# Antibody mutations at the interface with a sulfur carrier protein

The target is the bacterial molybdopterin synthase sulfur carrier subunit.

Target sequence: MKIKLLGFGIVREIFGNQSIEIDVDEGLTVSGLRGVLETKYPKMMSLKSYMIALDEEYADENQEISNLHEIAVIPPVSGG

Starting antibody Fv, numbered sequentially along each chain: VH: QVQLQESGPGLVKPSETLSLTCTVSGFSLTSFHLHWVRQAPGKGLEWLGVIEYTGTIYYNTPFTSRLTISVDTSKNQFSLKLSSVTAADTAVYYCARQGPMFNVHWGQGTLVTVSS VL: EIVLTQSPDFQSVTPKEKVTITCRASQSVEYNLHWYQQKPDQSPKLLIKHASYLESGIPSRFSGSGSGTDFTLTINSLEAEDAATYYCQQSYTTPWTFGQGTKLEIK

Co-folded model of the target and the binder:
């Protein structure tokens, strides 16, 4: 499935755009998405504690992602 | 409907512990960052601390020895305890919810007066 | 901690005029700068988030600009109901910090 990710703050610089589209397997969890992002954009690993939100709520690591979600990637509040 | 409401005693004696509760509705406490902010009469806003949606807590440096923030998800509440209060702790206390993309909601505020 | 310095501290303005309030951060906050309006006995009301994004329900006469360390809140064609104290606030890092406030009065 194809998903769209919105980047904020320094994440926009890492993406090179306000948003990116990536192809992922169905059933991917939030924790799985972190792995995909860090493989595609190694600089994401330097952020340590960046957050993923689905539909305006911060998401649990176990939460499953769909192509209907508005997905945001947000740098940490402290140390960014 | 997202709602936050602060409650607690309006008057606290010096040297005692100030205890406040923020009761919430319309959202899950574990999906948002939860803040306490205060404002002394006629003064600016002062951030006290946050409990992040992950459970990680940060306190503002002047308060680290006196301040405790906690969450009770079964009651839809998060709380503030400030020990050893003085008159300088007289303020309106606000709870606030911070969501992604800085989607914030503030409580109405509650005045706490520290006086003998 | 990041210090936010607003200018001016106080301004008295005629209705329908343009008002400009500035906020300077002691270090870069990128776009993590927000503007609030506060009237007496009320909680702060978010006007502008992330430097330039107008909050839902806020009149279009309010706008924000800037990034890094220098930010501006603009009120085009001031209305009487805009008399309030205005605060900038950064969320780039903990602690959240606020500017000292700008009190705006209507002549």
């Amino acid at each position: 499935m194809k998903i769209k990710l919105l980047g904020f703050g320094i994440v926009r610089e890492i993406f090179g755009n306000q948003s990116i589209e990536i192809d992922v397997d169905e059933g991917l969890t939030v924790s799985g998405l972190r792995g995909v992002l860090e493989t595609k954009y190694p600089k994401m690993m330097s952020l340590k504690s960046y957050m993923i939100a689905l539909d305006e709520e911060y998401a649990d690591e176990n939460q499953e992602i769909s192509n209907l979600h508005e997905i945001a990637v947000i740098p940490p509040v402290s140390g960014g | 409907q997202v709602q936050l409401q602060e409650s607690g005693p309006g008057l606290v004696k010096p040297s005692e512990t100030l205890s406040l509760t923020c009761t919430v509705s319309g959202f899950s406490l574990t999906s948002f960052h939860l803040h306490w902010v205060r404002q002394a009469p006629g003064k600016g806003l002062e951030w006290l601390g946050v409990i992040e949606y992950t459970g990680t807590i940060y306190y503002n440096t002047p308060f680290t020895s006196r301040l405790t923030i906690s969450v009770d998800t079964s009651k839809n509440q998060f709380s503030l305890k400030l020990s050893s209060v003085t008159a300088a702790d007289t303020a309106v206390y606000y709870c606030a919810r911070q969501g992604p993309m800085f989607n914030v909601h503030w409580g109405q505020g509650t005045l706490v007066t520290v006086s003998s | 901690e990041i210090v936010l310095t607003q200018s001016p501290d106080f301004q008295s303005v005629t209705p329908k005029e343009k008002v400009t309030i500035t906020c300077r951060a002691s270090q870069s906050v990128e776009y993590n700068l927000h503007w609030y309006q506060q009237k007496p006995d009320q909680s702060p009301k978010l006007l502008i988030k992330h430097a330039s994004y107008l909050e839902s329900g806020i009149p279009s006469r309010f706008s924000g600009s800037g990034s890094g360390t220098d930010f501006t809140l603009t009120i085009n064609s001031l209305e009487a109901e805009d008399a309030a104290t205005y605060y900038c606030q950064q969320s780039y890092t903990t602690p959240w910090t606020f500017g000292q406030g700008t009190k705006l009065e209507i002549k």

All structures and effects on binding described here are computed predictions, and none has been measured.

## Around target E57 and Y58, and the light-chain edge

The first mutant combines heavy-chain P100M with light-chain Y92M. The proline, in CDR-H3, rests against target A53, E56, E57 and Y58, while the tyrosine only grazes target V77 and S78. Predicted binding drops sharply. The model cannot place this antibody reliably, so its new contacts are unknown. Losing a rigid, well-surrounded proline is a plausible cause, but the two mutations cannot be separated.

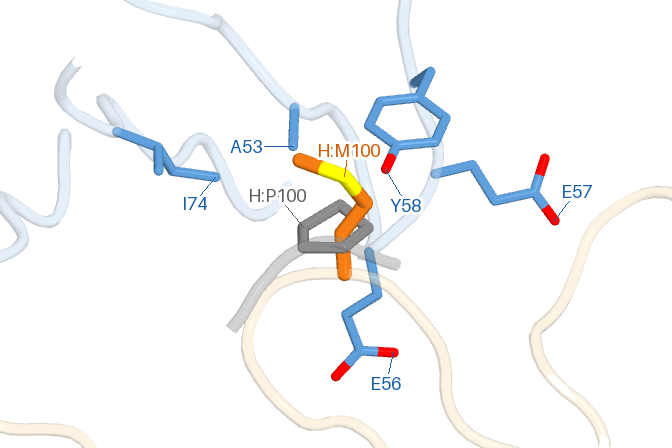
Heavy-chain P100M near target A53, E56, E57 and Y58, with the old side chain gray, the new one orange and target residues blue. Only one of the repeated predictions is pictured each time, with dashes for its possible hydrogen bonds; a bond that most other predictions lack is treated as absent in the text.

Next, heavy-chain S31W is paired with light-chain T93I. The serine touches target E57 and forms a backbone hydrogen bond with target Y58; the threonine hydrogen-bonds to the backbone of target G79. The modelled interaction suffers badly, and no dependable arrangement emerges. Tryptophan may be too bulky, and isoleucine lacks threonine's hydroxyl.

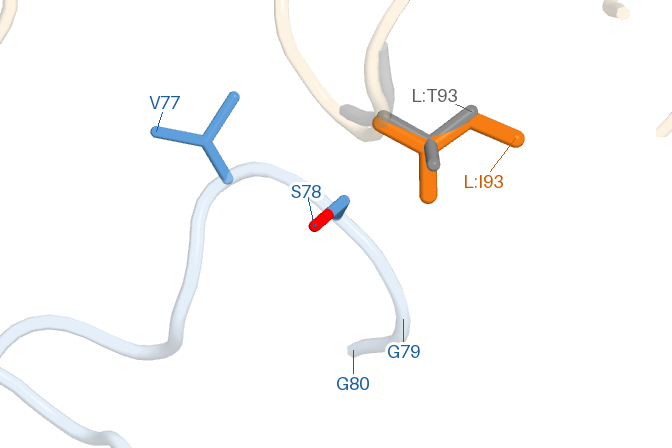
Light-chain T93I, overlaid on the earlier pose, beside target V77 to G80.

Heavy-chain Y53R replaces a CDR-H2 ring that lies against target M51 and Y58. This mutant should bind far less tightly than the best design so far, still the starting antibody. Its placement is uncertain, but in this background a flexible, charged chain may cover those residues poorly.

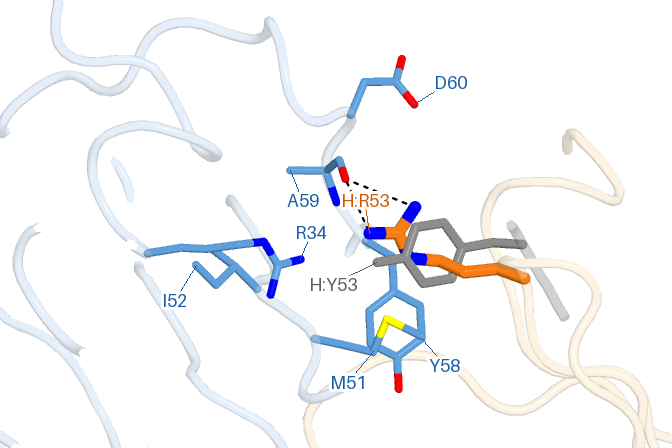
Heavy-chain Y53R with target R34, M51, Y58 and D60.

Light-chain E30D shortens a side chain that brushes target G9 and I10. The model expects binding to hold, and the mutation is not kept. Aspartate makes no lasting contact, which suggests that glutamate contributes little here.

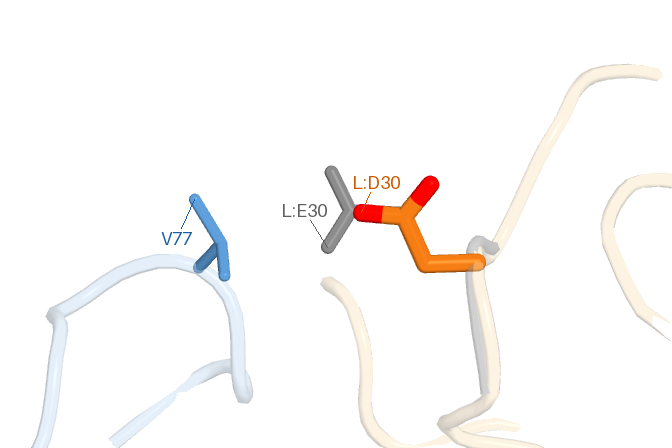
Light-chain E30D near target V77, with the old binder overlaid on the new pose.

Heavy-chain H33Y comes with light-chain S91V. The histidine leans on target Y58 and hydrogen-bonds to it, while the serine just reaches target V77. Predicted affinity falls steeply. There is no trustworthy geometry to inspect, though the larger ring might disrupt the fit against target Y58.

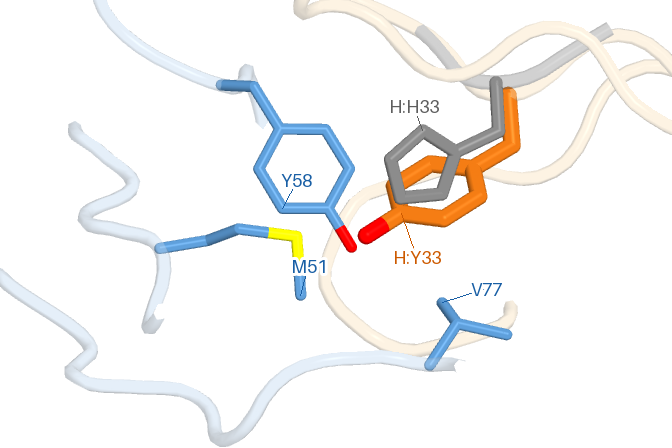
Heavy-chain H33Y, overlaid on the earlier pose, with target M51, Y58 and V77.

Heavy-chain S31L and Y53L alter the serine beside target E57 and Y58 and the ring against target M51 and Y58. Computed binding drops a long way, and the complex is poorly defined. Leucine may be the wrong shape at either site.

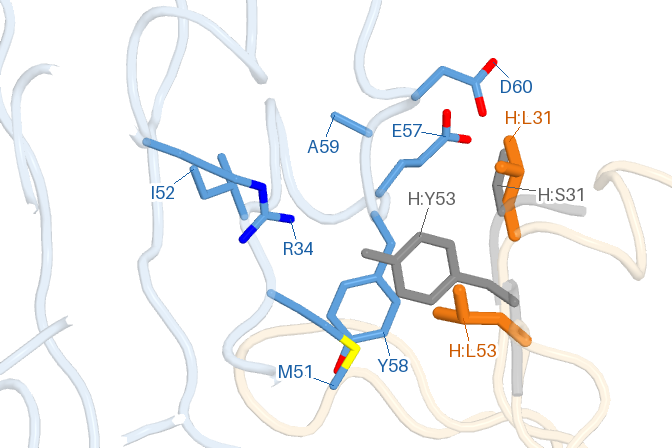
Heavy-chain S31L and Y53L with target M51, E57 and Y58.

Heavy-chain F32H changes a ring touching target E57, and light-chain Y92V shrinks one skimming target V77 and S78. The predicted interaction suffers greatly. With no reliable placement, contacts cannot tell us which mutation is responsible.

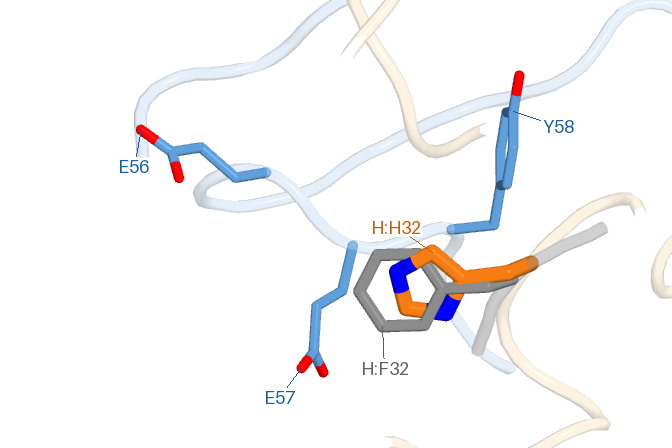
Heavy-chain F32H beside target E56, E57 and Y58.

Heavy-chain H33M, on its own, removes the histidine that touches and hydrogen-bonds to target Y58. The mutant should bind less tightly than the starting antibody. Its contacts are unresolved, but methionine probably cannot reproduce the polar interaction of a compact ring.

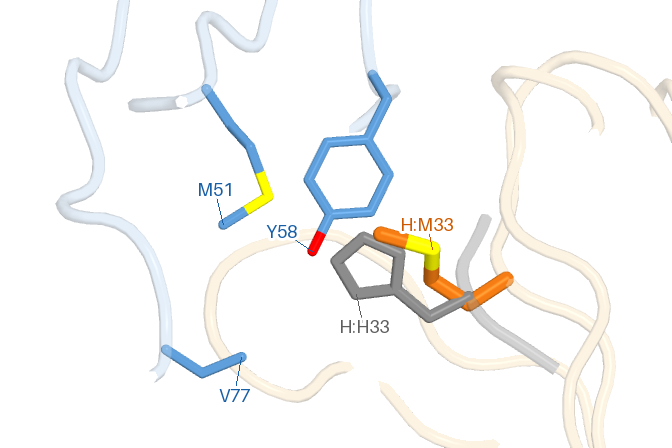
Heavy-chain H33M with target M51, Y58 and V77.

Heavy-chain H33L and P100F replace that same partner of target Y58 along with the proline against target A53 and E56 to Y58. The model expects binding to fall heavily and finds no convincing complex. A lost hydrogen bond, crowding by phenylalanine or an altered loop shape could each contribute.

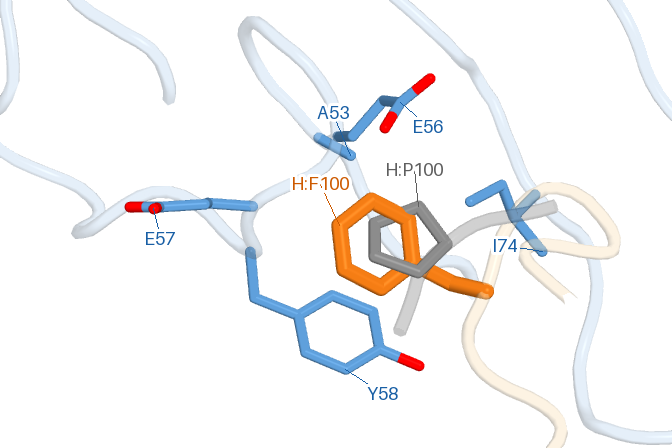
Heavy-chain P100F among target A53, E56, E57, Y58 and I74.

## CDR-H3 between target F8 and E56

Heavy-chain M101T, again made in the starting antibody, changes a methionine resting on target F8. Predicted affinity rises, and this becomes the best design so far. Threonine still touches target F8. Heavy-chain N103 now meets target E56 and hydrogen-bonds to its backbone, and light-chain Y31 settles against target G9. Meanwhile, heavy-chain S31 loses its backbone bond to target Y58, and heavy-chain Y53 leaves target M51. The shorter side chain may let the antibody seat itself differently.

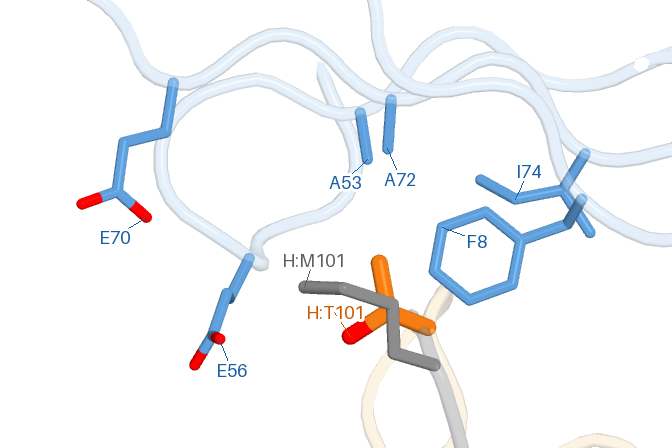
Heavy-chain M101T with target F8, A53, E56 and I74.

With that threonine carried forward, heavy-chain N103S shortens the asparagine that touches target E56 and bonds to its backbone. Modelled binding drops sharply. Serine hardly reaches target E56, and light-chain Y92 loses its contact with target V77. A new hydrogen bond from heavy-chain T101 to target E56 does not compensate, suggesting that asparagine's reach and amide group matter.

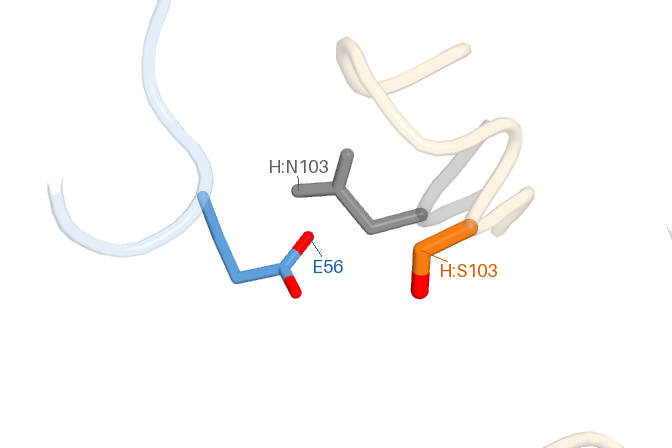
Heavy-chain N103S beside target E56.

## The light chain at the target's two ends

Light-chain Y31K and Y53F replace two tyrosines. The first touches target G9 and hydrogen-bonds to target E13; the second lies across target L6, F8 and Q18 and bonds to the backbone of target G7. The predicted interaction suffers. Neither new residue holds a stable contact, and light-chain H50 and S52 lose their contacts with target F8 and R12, respectively. Heavy-chain S31 and Y53 regain their starting contacts, so the antibody seems to tip back toward its earlier seating. One or both tyrosines probably anchor this side.

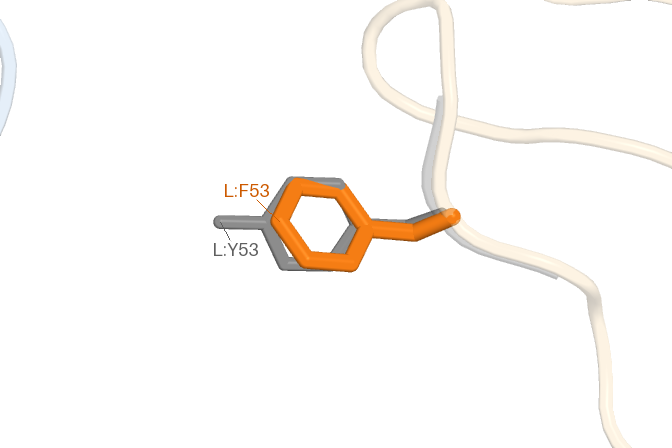
Light-chain Y53F, with the old binder overlaid on the new pose and no target residue close enough to draw.

Light-chain Y92F removes the hydroxyl from a residue that now rests on target V77 and S78 and forms a backbone-to-backbone hydrogen bond with the latter. This mutant should bind about as well as the best design so far, and it is not kept. Phenylalanine preserves all these contacts, so the hydroxyl appears dispensable.

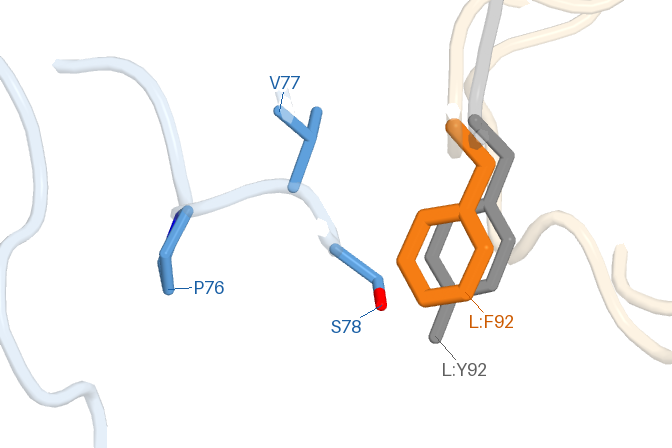
Light-chain Y92F against target P76, V77 and S78.

## The target's E56 to Y58 loop and the flanking contacts

Heavy-chain F32Y and Y53R change the rings touching target E57 and Y58, respectively. The model expects binding to rise, and both mutations are carried forward. The new tyrosine hydrogen-bonds to target E57 and touches target Y58, as does the arginine in the latter case, while heavy-chain H33 stops leaning on that ring. Target E56 gains a hydrogen bond from heavy-chain T101 and a salt bridge with light-chain K49, although the like-charged light-chain E55 also comes close.

A hydroxyl suits a carboxylate, which may explain part of the gain. However, neither mutation is tested alone in this background. The arginine's poor showing in the starting antibody suggests that its effect depends on its neighbours.

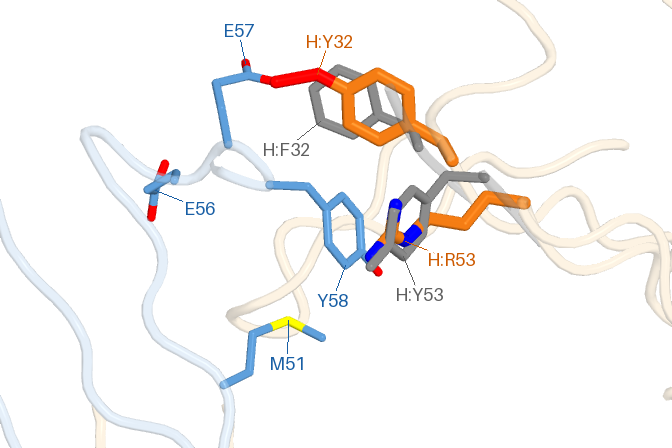
Heavy-chain F32Y and Y53R with target M51, E56, E57 and Y58.

Heavy-chain T101M is combined with light-chain Y92F. The threonine touches target F8 and bonds to target E56, and the tyrosine lies along target V77 and S78. Computed affinity falls steeply, leaving no dependable placement. Because light-chain Y92F is neutral in the earlier background, the restored methionine is the likelier cause: it is longer and has no hydroxyl to offer target E56.

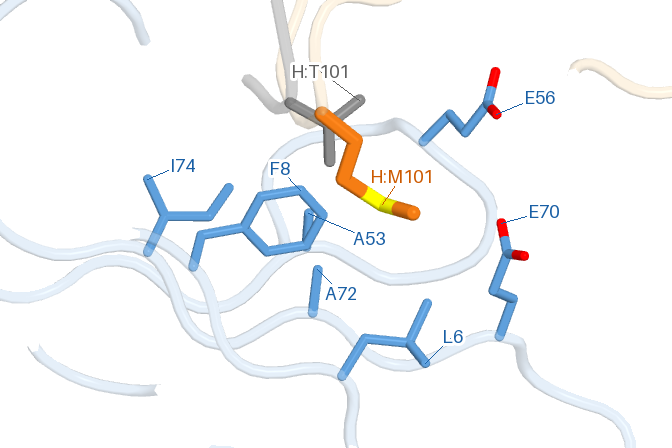
Heavy-chain T101M with target L6, F8, E56 and I74.

Heavy-chain Y32H and light-chain Y31H replace tyrosines that hydrogen-bond to target E57 and E13 and touch target Y58 and G9, respectively. Predicted binding drops. The heavy-chain histidine keeps its predecessor's contacts, and heavy-chain R97 gains a salt bridge with target E57. The light-chain histidine touches target G9 and R12 but loses the bond to target E13. Light-chain Y53 also leaves target L6, and light-chain Y92 loses its backbone bond to target S78. These losses point toward the shorter light-chain ring without isolating it.

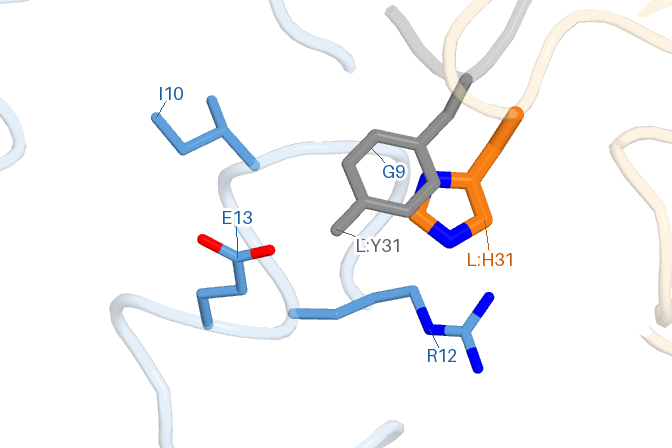
Light-chain Y31H with target G9, I10, R12 and E13.

## The whole interface

The best design overall carries heavy-chain F32Y, Y53R and M101T, with the light chain unchanged. It is predicted to bind far better than the starting antibody, with moderate confidence in the modelled interface.

Final sequence: VH: QVQLQESGPGLVKPSETLSLTCTVSGFSLTSYHLHWVRQAPGKGLEWLGVIERTGTIYYNTPFTSRLTISVDTSKNQFSLKLSSVTAADTAVYYCARQGPTFNVHWGQGTLVTVSS VL: EIVLTQSPDFQSVTPKEKVTITCRASQSVEYNLHWYQQKPDQSPKLLIKHASYLESGIPSRFSGSGSGTDFTLTINSLEAEDAATYYCQQSYTTPWTFGQGTKLEIK

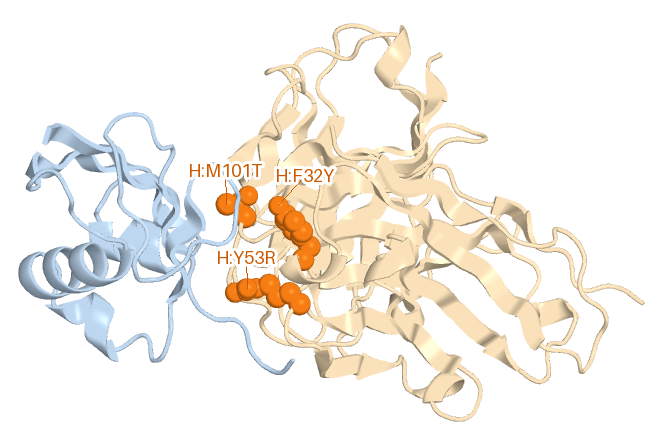
The final complex, with the target pale blue, the binder pale orange and the side chains that differ from the start as orange spheres.

At the target's acidic E56 and E57, the predictions favor hydrogen-bond donors of suitable length: heavy-chain Y32, T101 and N103, supported by the positive charge of light-chain K49. Single mutations give the clearest evidence, preferring threonine to methionine at heavy-chain 101 and asparagine to serine at heavy-chain 103. Around target Y58, they favor keeping heavy-chain H33 and, on evidence from paired mutations only, the compact heavy-chain P100. Heavy-chain R53 is supported only alongside heavy-chain Y32 and T101.

Along the target's N-terminal region, the predictions favor light-chain Y31 and Y53, each offering both a ring and a hydrogen bond. Against target V77 and S78, either tyrosine or phenylalanine appears to serve at light-chain 92. The changes to avoid are those that add bulk at heavy-chain 100 or 101, shorten heavy-chain N103 or remove the light chain's hydrogen bonds to target G7 and E13. Large hydrophobic residues at heavy-chain 31 also look unfavorable, though they are tested only in pairs.